Editing an antibody Fv against an EfeO-type cupredoxin-like domain

The target was an EfeO-type cupredoxin-like domain-containing protein from Gammaproteobacteria.

Target sequence: MSPCVYTPSVIEVQAGSPLTLKFNRKDASPCTETVLIPALEISASLKLNDITSVPVPALAVGKYEFHCQMQMYRGVINVV

Starting Fv: VH: QVQLLESGGGLVQPGGSLRLSCAASGFTFSDYGMSWVRQAPGKGLEWVSGIGPYGSSTYYADSVKGRFTISRDNSKNTLYLQMNSLRAEDTAVYYCARVTEKPSTVGGFGYWGQGTLVTVSS VL: QSVLTQPPSASGTPGQRVTISCSGSSSNGRLYFVSWYQQLPGTAPKLLIYKSKKRPSGVPDRFSGSKSGTSASLAISGLQSEDEADYYCSALDLSNGATVFGGGTKLTVL

Computed backbone of the complex, before any changes:
Amino acid sequence: MSPCVYTPSVIEVQAGSPLTLKFNRKDASPCTETVLIPALEISASLKLNDITSVPVPALAVGKYEFHCQMQMYRGVINVV
Amino acid sequence: QVQLLESGGGLVQPGGSLRLSCAASGFTFSDYGMSWVRQAPGKGLEWVSGIGPYGSSTYYADSVKGRFTISRDNSKNTLYLQMNSLRAEDTAVYYCARVTEKPSTVGGFGYWGQGTLVTVSS
Amino acid sequence: QSVLTQPPSASGTPGQRVTISCSGSSSNGRLYFVSWYQQLPGTAPKLLIYKSKKRPSGVPDRFSGSKSGTSASLAISGLQSEDEADYYCSALDLSNGATVFGGGTKLTVL
């Protein structure tokens, strides 16, 4: 099964600036209830048809994947 | 004060079924992910199953997939574990556990019940 | 299936610093969402550390956690006789979304 992606699936940000990710969960698929950013040990549960804010600390240059708990939905934070 | 109280354990024959309950109080139940963790006599901890705060995401250890079903009723502040096709190796104390931070399904279990004993024996 | 390896036993004398290791054997060995638990005989586990290094309220700062990619450690400084217990690590297996516990370490205070 091919993984699905978030929209947008790539988020570009400048290094050293904190940000807040806002997830608007419209997909009822059970996997989309949870989003993980494993490198940062961030976990958040997403209520269907609601916006959930996930604060992210200032990051070093690199790529930081975020995905649902079974990795069926994926995106990346690209820090430049 | 957070309280988790398991019930429904007992003696059952192999192939039988049991339903465990965990009554939660002292916190907003629907804000937190929950899990079942078991411990066989004299053995270590084994995670069994987990469920997200809103009840749609469920996760199982390979050893129980297809036999156990986790569920929750947020209106009754209760977590459940339906255990079917029980085997001798399912004999353990079963703990109800709450994830530390909200709303989340993972990230450590900060609160535990006292456990309920399930014995599977002929 | 992921396996978390802990030494089966550890020991120290009062006042010493003891570390307990936890290492993964999953596909790349990386550990995510590491937690540490203390279990006294006849009691439910108690959370000591979560998210690799965070200490919940009420846990003394002589308990600390650390992680480097493929392994994690629980450090106990100022060892006390009441620290004699079983200690478990746990981590999330990203391949299936399941939590995994280590086999446990029995700590003896001499």

Every structure and binding change here came from computer prediction, and none from lab measurement.

The first mutant was H:S104D, in CDR-H3. (H: and L: mark the antibody's heavy and light chains, each numbered sequentially, and unprefixed residues are the target's.) H:Ser104 had hydrogen-bonded to Ser43. The mutant was predicted to bind better and became the running best. The aspartate only grazed Ser43, Ala44 and Ser45, while neighboring H:Pro103 traded its packing against Ser45 for Ala44 and gained a backbone hydrogen bond to Ser45. The benefit may have come from how the loop settled.

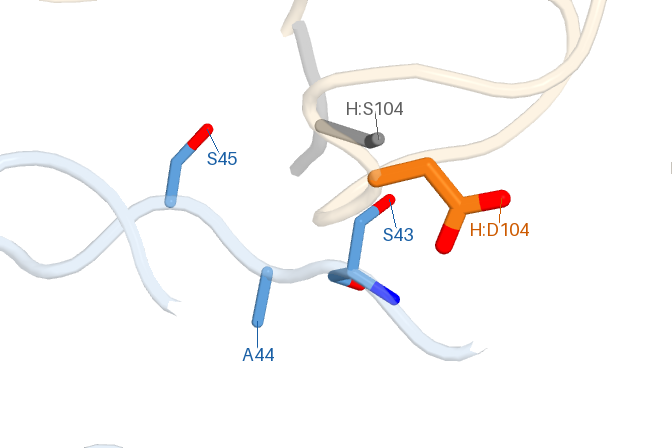
H:S104D beside Ser43, Ala44 and Ser45, with the old side chain gray, the new one orange and target residues blue. Each close-up shows one of several predicted models, with close polar atoms joined by dashes; the description keeps to bonds found in a majority of the models.

H:S56L replaced a CDR-H2 serine that lay against Pro30 and hydrogen-bonded to Glu33. The modelled interaction got weaker. Leucine kept the Pro30 contact but lost the hydrogen bond, and H:Tyr54 came away from Ser45. A greasy side chain was probably a poor neighbor for the Glu33 carboxylate.

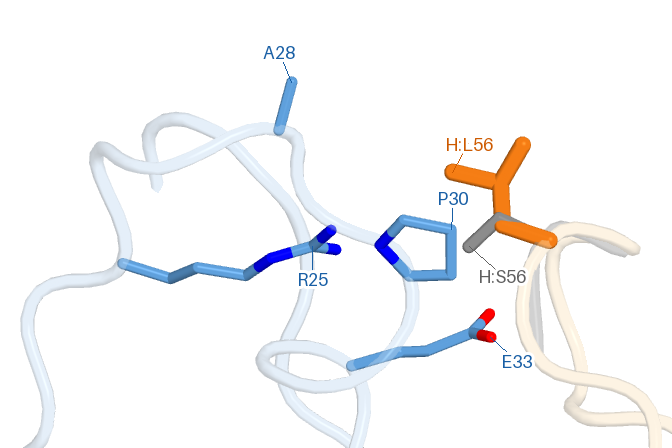
H:S56L with the target's Arg25, Ala28, Pro30 and Glu33.

H:D104S + H:V106T restored the original serine in place of the lightly touching aspartate, and changed a valine whose backbone bonded to Ser43. This mutant was less likely to bind, by the model. H:Ser104 regained its Ser43 hydrogen bond, but H:Thr106 made only glancing contact and H:Pro103 lost its recent gains. That fit a preference for aspartate at H:104, though the threonine may have shared the blame.

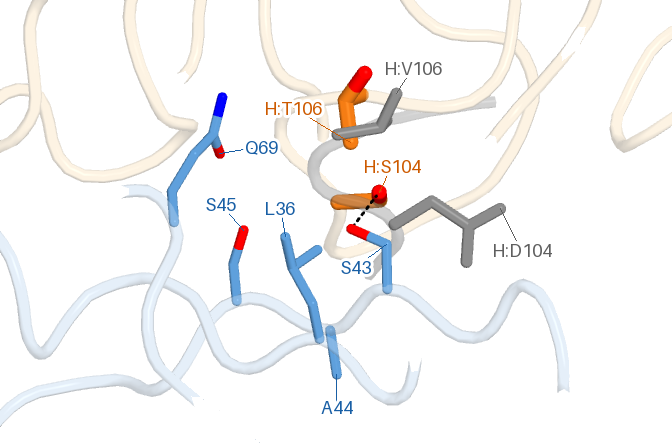
H:D104S + H:V106T near Leu36, Ser43, Ser45 and Gln69.

In CDR-L3, L:S95T altered a serine that just brushed Gln71. Predicted binding was about the same, so the edit was not kept. Threonine brushed Gln71 too, and its extra methyl group apparently found nothing to do.

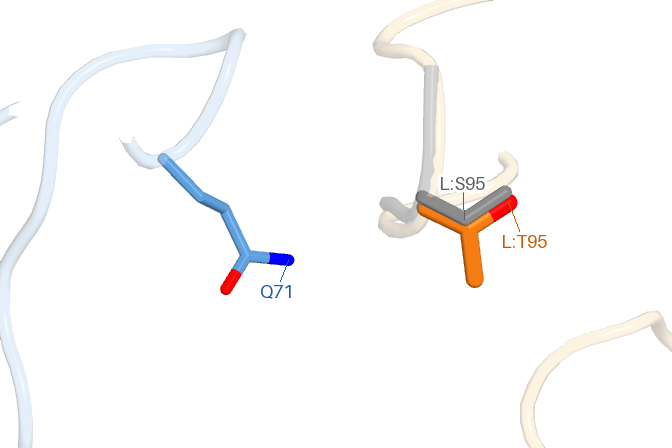
L:S95T next to the target's Gln71.

Next came H:S57L + H:P103Y. H:Ser57 had touched Glu33, bonding to it through both side chain and backbone, while H:Pro103 rested on Ala44 and made backbone hydrogen bonds with Ser45. The pair was expected to enhance affinity and joined H:S104D in the running best. H:Leu57 kept the backbone bond and nestled among Pro30, Glu33, Gln69 and Met70. H:Tyr103 preserved the Ser45 bonds, and both H:Asp104 and L:Lys51 gained hydrogen bonds to Ser43. Leucine covering the nonpolar Pro30 and Met70 was a plausible reason, but neither edit was tested alone.

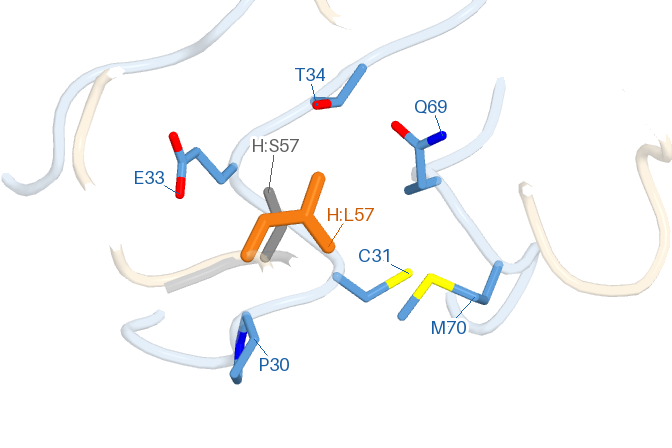
H:S57L among Pro30, Glu33, Gln69 and Met70.

H:G55H + L:L94H + L:G97V changed a glycine at the edge of Glu33, a leucine that leaned on Pro38 with its backbone bonded to Gln71, and a glycine whose backbone bonded to Gln69. The combination was predicted to bind worse. H:His55 made a backbone bond to Glu33. L:His94 left Pro38 for His67 and added a bond to Gln71, while L:Val97 pressed against Gln69, Met70 and Gln71 without the glycine's bond. The additions perhaps failed to repay the lost contacts, which included the bond from L:Lys51 to Ser43.

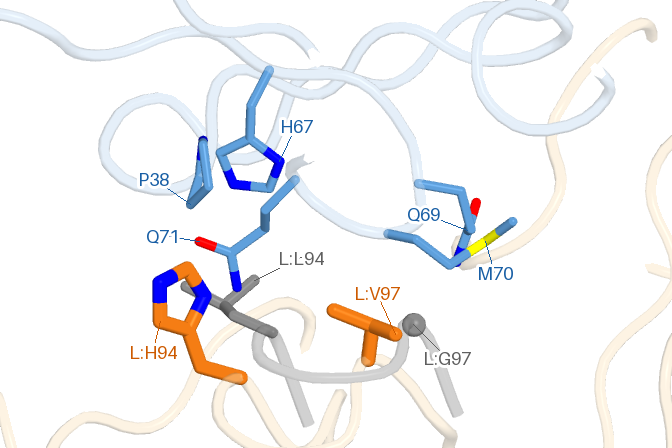
L:L94H + L:G97V with Pro38, His67, Gln69, Met70 and Gln71.

In H:S56R + L:V34H, the serine had been hydrogen-bonded to Glu33 and the valine had hardly reached Glu41. The modelled interaction became far weaker. Arginine formed no salt bridge with Glu33 and only skimmed the surface, H:Leu57 lost Gln69 and Met70, and L:His34 stayed marginal. A long positive side chain may have been unwelcome so near Arg25, although the histidine could also have disturbed its own loop.

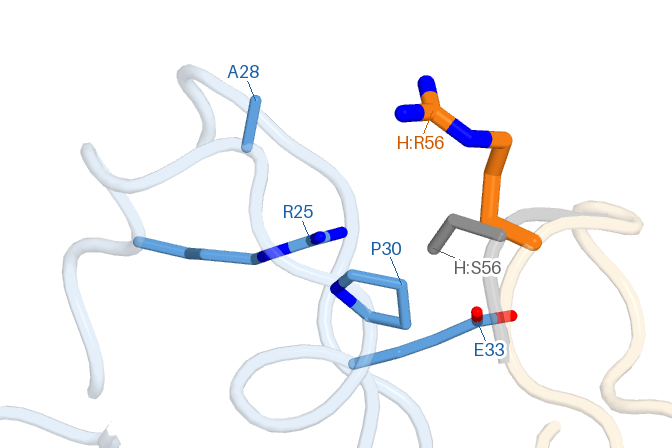
H:S56R near Arg25, Ala28, Pro30 and Glu33.

H:Y54E + H:Y103Q replaced two tyrosines. H:Tyr54 had stretched across Glu33, Ser45, Leu46 and Lys47, with a backbone bond to Glu33, and H:Tyr103 had held Ser45 through its backbone. By the model, binding became less likely. H:Glu54 gained a salt bridge with Arg25 and a bond to the Leu48 backbone, but gave up Ser45 through Lys47 and sat close to the like charge of Glu33. H:Gln103 kept the main-chain pairing with Ser45, so losing the ring at H:54 seemed the likelier cost.

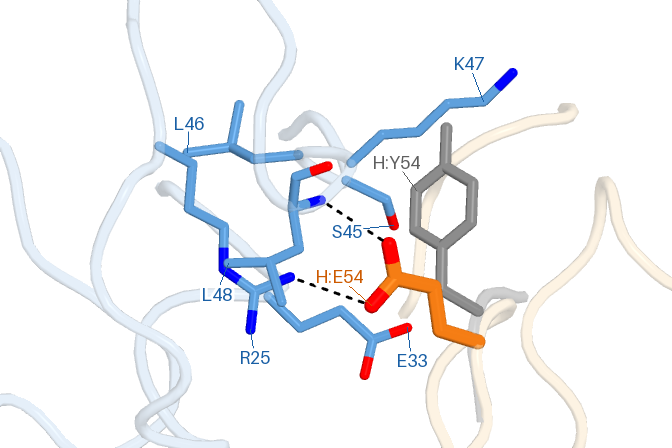
H:Y54E with Arg25, Glu33 and Ser45 through Leu48.

L:T99D changed a CDR-L3 threonine that had no steady contact with the target. Expected affinity hardly moved, and the running best stayed. The aspartate found no partner either, presumably because the position was too far from the surface.

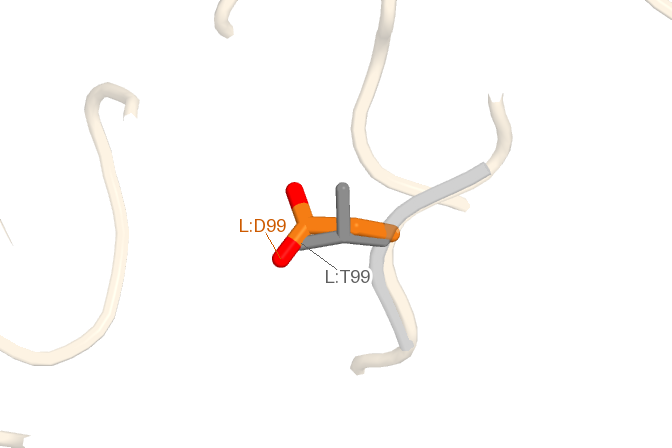
L:T99D, with no target residue near enough to draw.

Three CDR-H2 positions changed in H:P53N + H:S56H + H:Y59K. The proline had rested against Ser45, the serine had bonded to Glu33, and the tyrosine had lain on Gln69. These edits were expected to reduce affinity. H:Asn53 hydrogen-bonded to Ser45 and H:Lys59 still touched Gln69, but H:His56 kept only the backbone bond to Glu33, and H:Leu57 slipped off Met70. Bulk at H:56 was again a suspect, though any of the three could have contributed.

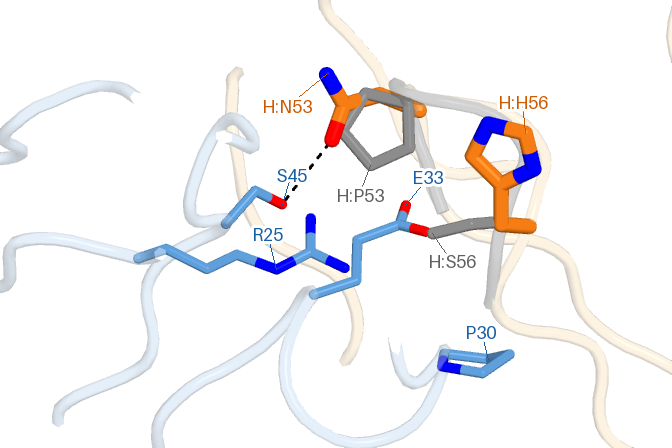
H:S56H + H:P53N beside Arg25, Pro30, Glu33 and Ser45.

H:L57R + L:K51H swapped out the leucine among Pro30, Glu33, Gln69 and Met70, along with the lysine bonded to Ser43. The mutant was predicted to bind much worse. H:Arg57 stayed against Pro30 and Glu33, without a salt bridge, and no longer reached Gln69 or Met70. L:His51 bonded to the Glu41 backbone instead of Ser43. Putting a charge on the partly nonpolar patch probably hurt, and the lost Ser43 bond may have added to it.

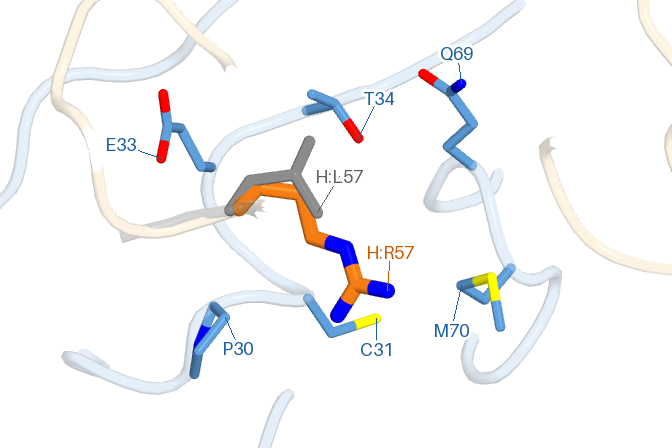
H:L57R among Pro30, Glu33, Gln69 and Met70.

H:Y103R + L:S95R put arginines in place of the tyrosine whose backbone paired with Ser45 and a serine that by now grazed Met70. The modelled interaction was essentially unchanged, and neither edit was carried forward. H:Arg103 made the same backbone bonds, and L:Arg95 only skirted Met70 and Gln71. Since H:103 worked mainly through its backbone, its side chain seemed fairly free to vary.

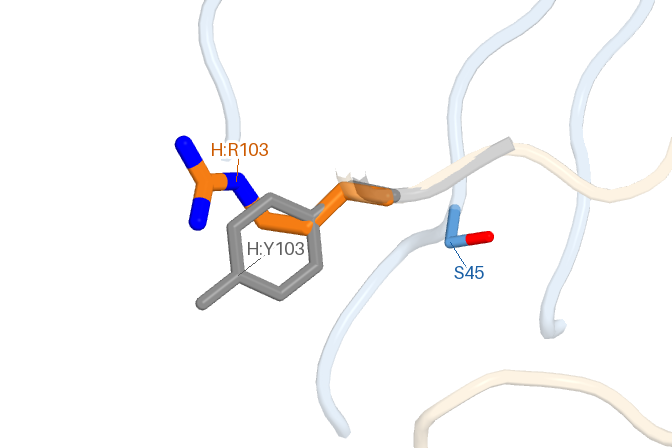
H:Y103R next to the target's Ser45.

H:S56D + H:Y59Q + H:T105N followed. H:Ser56 had bonded to Glu33, H:Tyr59 had lain against Gln69, and H:Thr105 had bonded to Thr34 and Gln69. The modelled interaction got stronger, and all three edits entered the running best. H:Asp56 formed a salt bridge with Arg25 and kept the backbone bond to Glu33, despite their like charges. H:Gln59 added a hydrogen bond to Gln69, whereas H:Asn105 touched the target only lightly. A short acid reaching Arg25 would explain why aspartate fared differently from leucine, arginine and histidine at H:56, but the credit belonged to the trio.

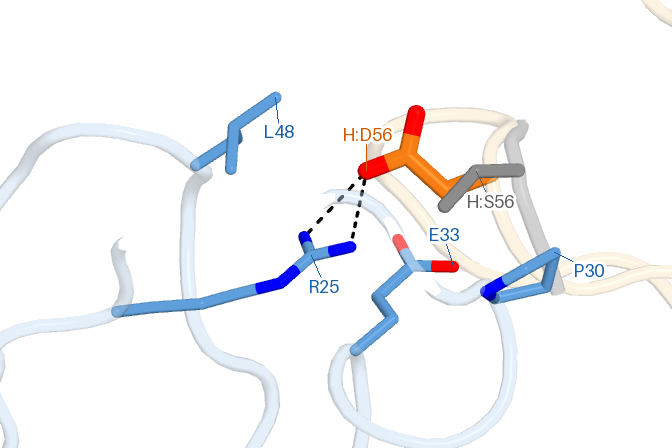
H:S56D with Arg25, Pro30, Glu33 and Leu48.

H:T100Y enlarged a CDR-H3 residue that had no lasting target contact. The mutant was about as likely to bind, by the model, and was not kept. Even the much larger tyrosine made no steady contact, which probably explained the indifference.

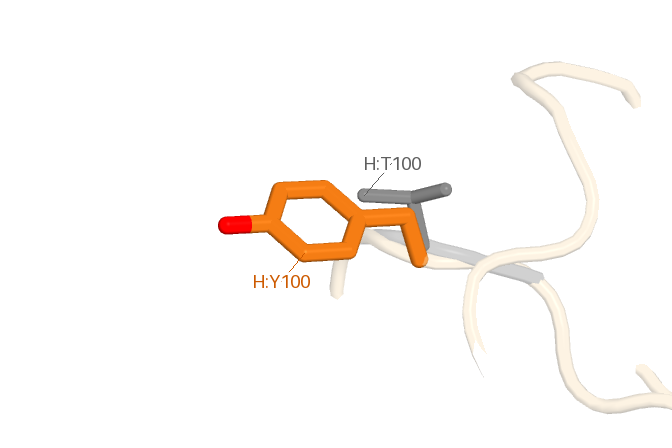
H:T100Y, with no target residue within drawing range.

H:P53A + L:Y32V + L:G97S changed the proline against Ser45, the tyrosine against Pro38, and the glycine whose backbone bonded to Gln69. Predicted binding got worse. H:Ala53 gained a backbone bond to Glu33 but left Ser45, and L:Val32 scarcely reached Pro38. L:Ser97 bonded to the Gln69 backbone and touched Met70. Trimming two rings that had fitted against the target may have cost more than the serine added.

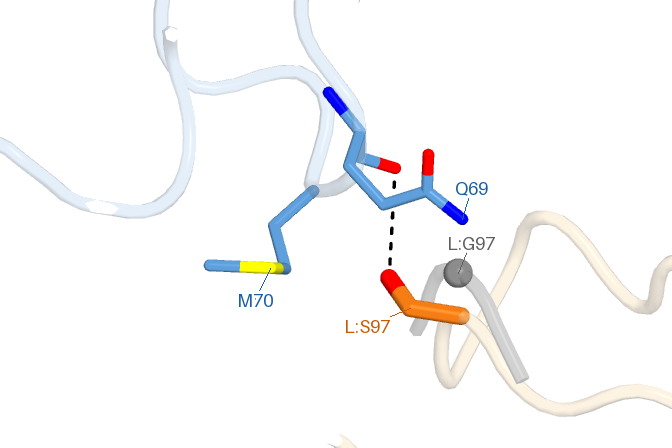
L:G97S beside Gln69 and Met70.

In H:G52K + H:Y54A, the glycine had sat at the fringe of Glu33, and the tyrosine had covered Glu33 and Ser45 through Lys47. A large drop in affinity was predicted. H:Lys52 pressed against Glu33 without a salt bridge, H:Ala54 had no steady contact, and both H:Asp56 and H:Leu57 lost their backbone bonds to Glu33. The loop's grip on Glu33 appeared to loosen, whether from the missing ring, crowding by lysine, or both.

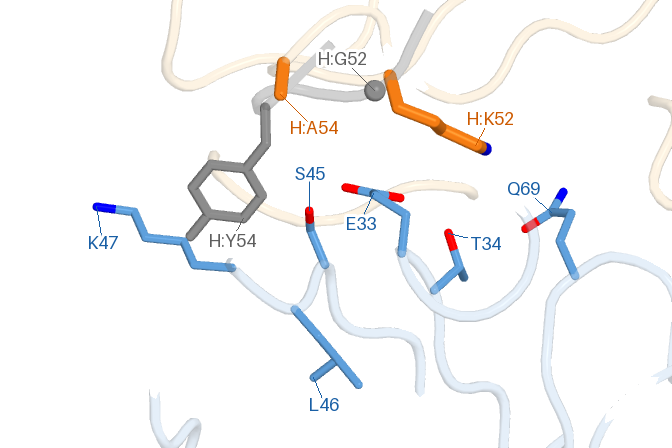
H:Y54A + H:G52K with Glu33, Thr34, Ser45 through Lys47, and Gln69.

H:Y54R + L:T99V replaced that same broadly contacting tyrosine and the threonine that sat away from the target. The model made this mutant far less likely to bind. H:Arg54 kept the backbone bond to Glu33 but lay only against Lys47, and H:Leu57 lost Met70. L:Val99 made no steady contact. As L:99 had tolerated aspartate earlier, the lost aromatic packing was the more likely cause.

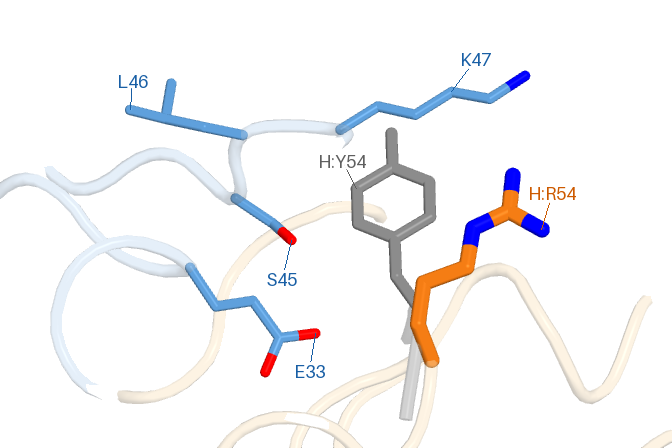
H:Y54R near Glu33, Ser45, Leu46 and Lys47.

H:Y54D + L:L94F changed the tyrosine spanning Glu33 and Ser45 through Lys47, plus the leucine that touched Pro38 and bonded to Gln71 through its backbone. The pair was expected to reduce affinity sharply. H:Asp54 made a salt bridge with Lys47, but lost the ring's packing and sat near the negative Glu33. L:Phe94 spread over Leu36, Pro38, His67 and Gln71 without the backbone bond. As with glutamate, a salt bridge apparently could not stand in for the ring at H:54, though the phenylalanine's share was unresolved.

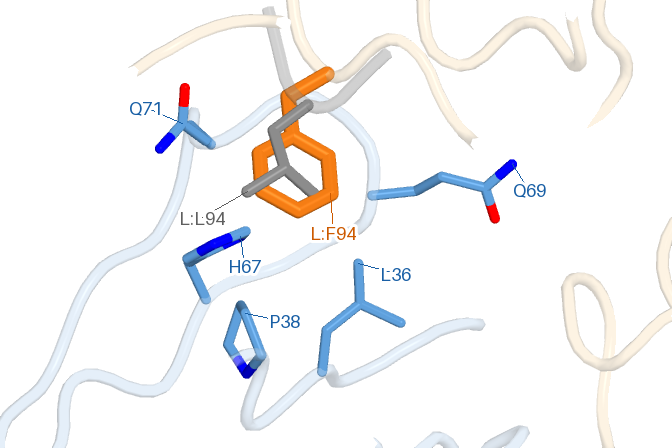
L:L94F with Leu36, Pro38, His67, Gln69 and Gln71.

The best design overall carried H:S56D + H:S57L + H:Y59Q + H:P103Y + H:S104D + H:T105N, with the light chain unchanged. It was predicted to bind far better than the starting Fv, with a confidently modelled interface.

Final Fv: VH: QVQLLESGGGLVQPGGSLRLSCAASGFTFSDYGMSWVRQAPGKGLEWVSGIGPYGDLTQYADSVKGRFTISRDNSKNTLYLQMNSLRAEDTAVYYCARVTEKYDNVGGFGYWGQGTLVTVSS VL: QSVLTQPPSASGTPGQRVTISCSGSSSNGRLYFVSWYQQLPGTAPKLLIYKSKKRPSGVPDRFSGSKSGTSASLAISGLQSEDEADYYCSALDLSNGATVFGGGTKLTVL

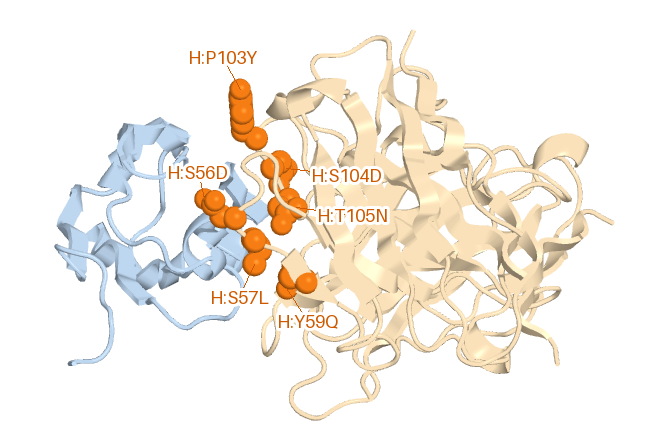
The final complex, with the target pale blue, the binder pale orange and the side chains that differ from the start as orange spheres.

The predictions favored a CDR-H2 wrapped around Glu33, holding it with backbone hydrogen bonds. They preferred tyrosine at H:54 to cover Ser45 through Lys47, a short acid at H:56 to reach Arg25, leucine at H:57 between Pro30 and Met70, and glutamine at H:59 to bond with Gln69. In CDR-H3, they favored aspartate at H:104 beside Ser43 and backbone pairing from H:103 to Ser45, with some freedom in that side chain. Only the H:104 gain was isolated by a single edit.

On the light chain, the favored design kept L:Tyr32 and L:Leu94 against Pro38, L:Phe33 across Leu36 and Glu41 through Ser43, L:Lys51 bonded to Ser43, L:Ser52 and L:Lys67 as polar partners for Glu41, and the L:Gly97 backbone bonded to Gln69. Edits at L:95, L:99 and H:100 offered little. The model disfavored every mutant that removed H:Tyr54, put a bulky residue at H:56, or brought a positive charge into CDR-H2, tempting as the nearby Glu33 might make that look.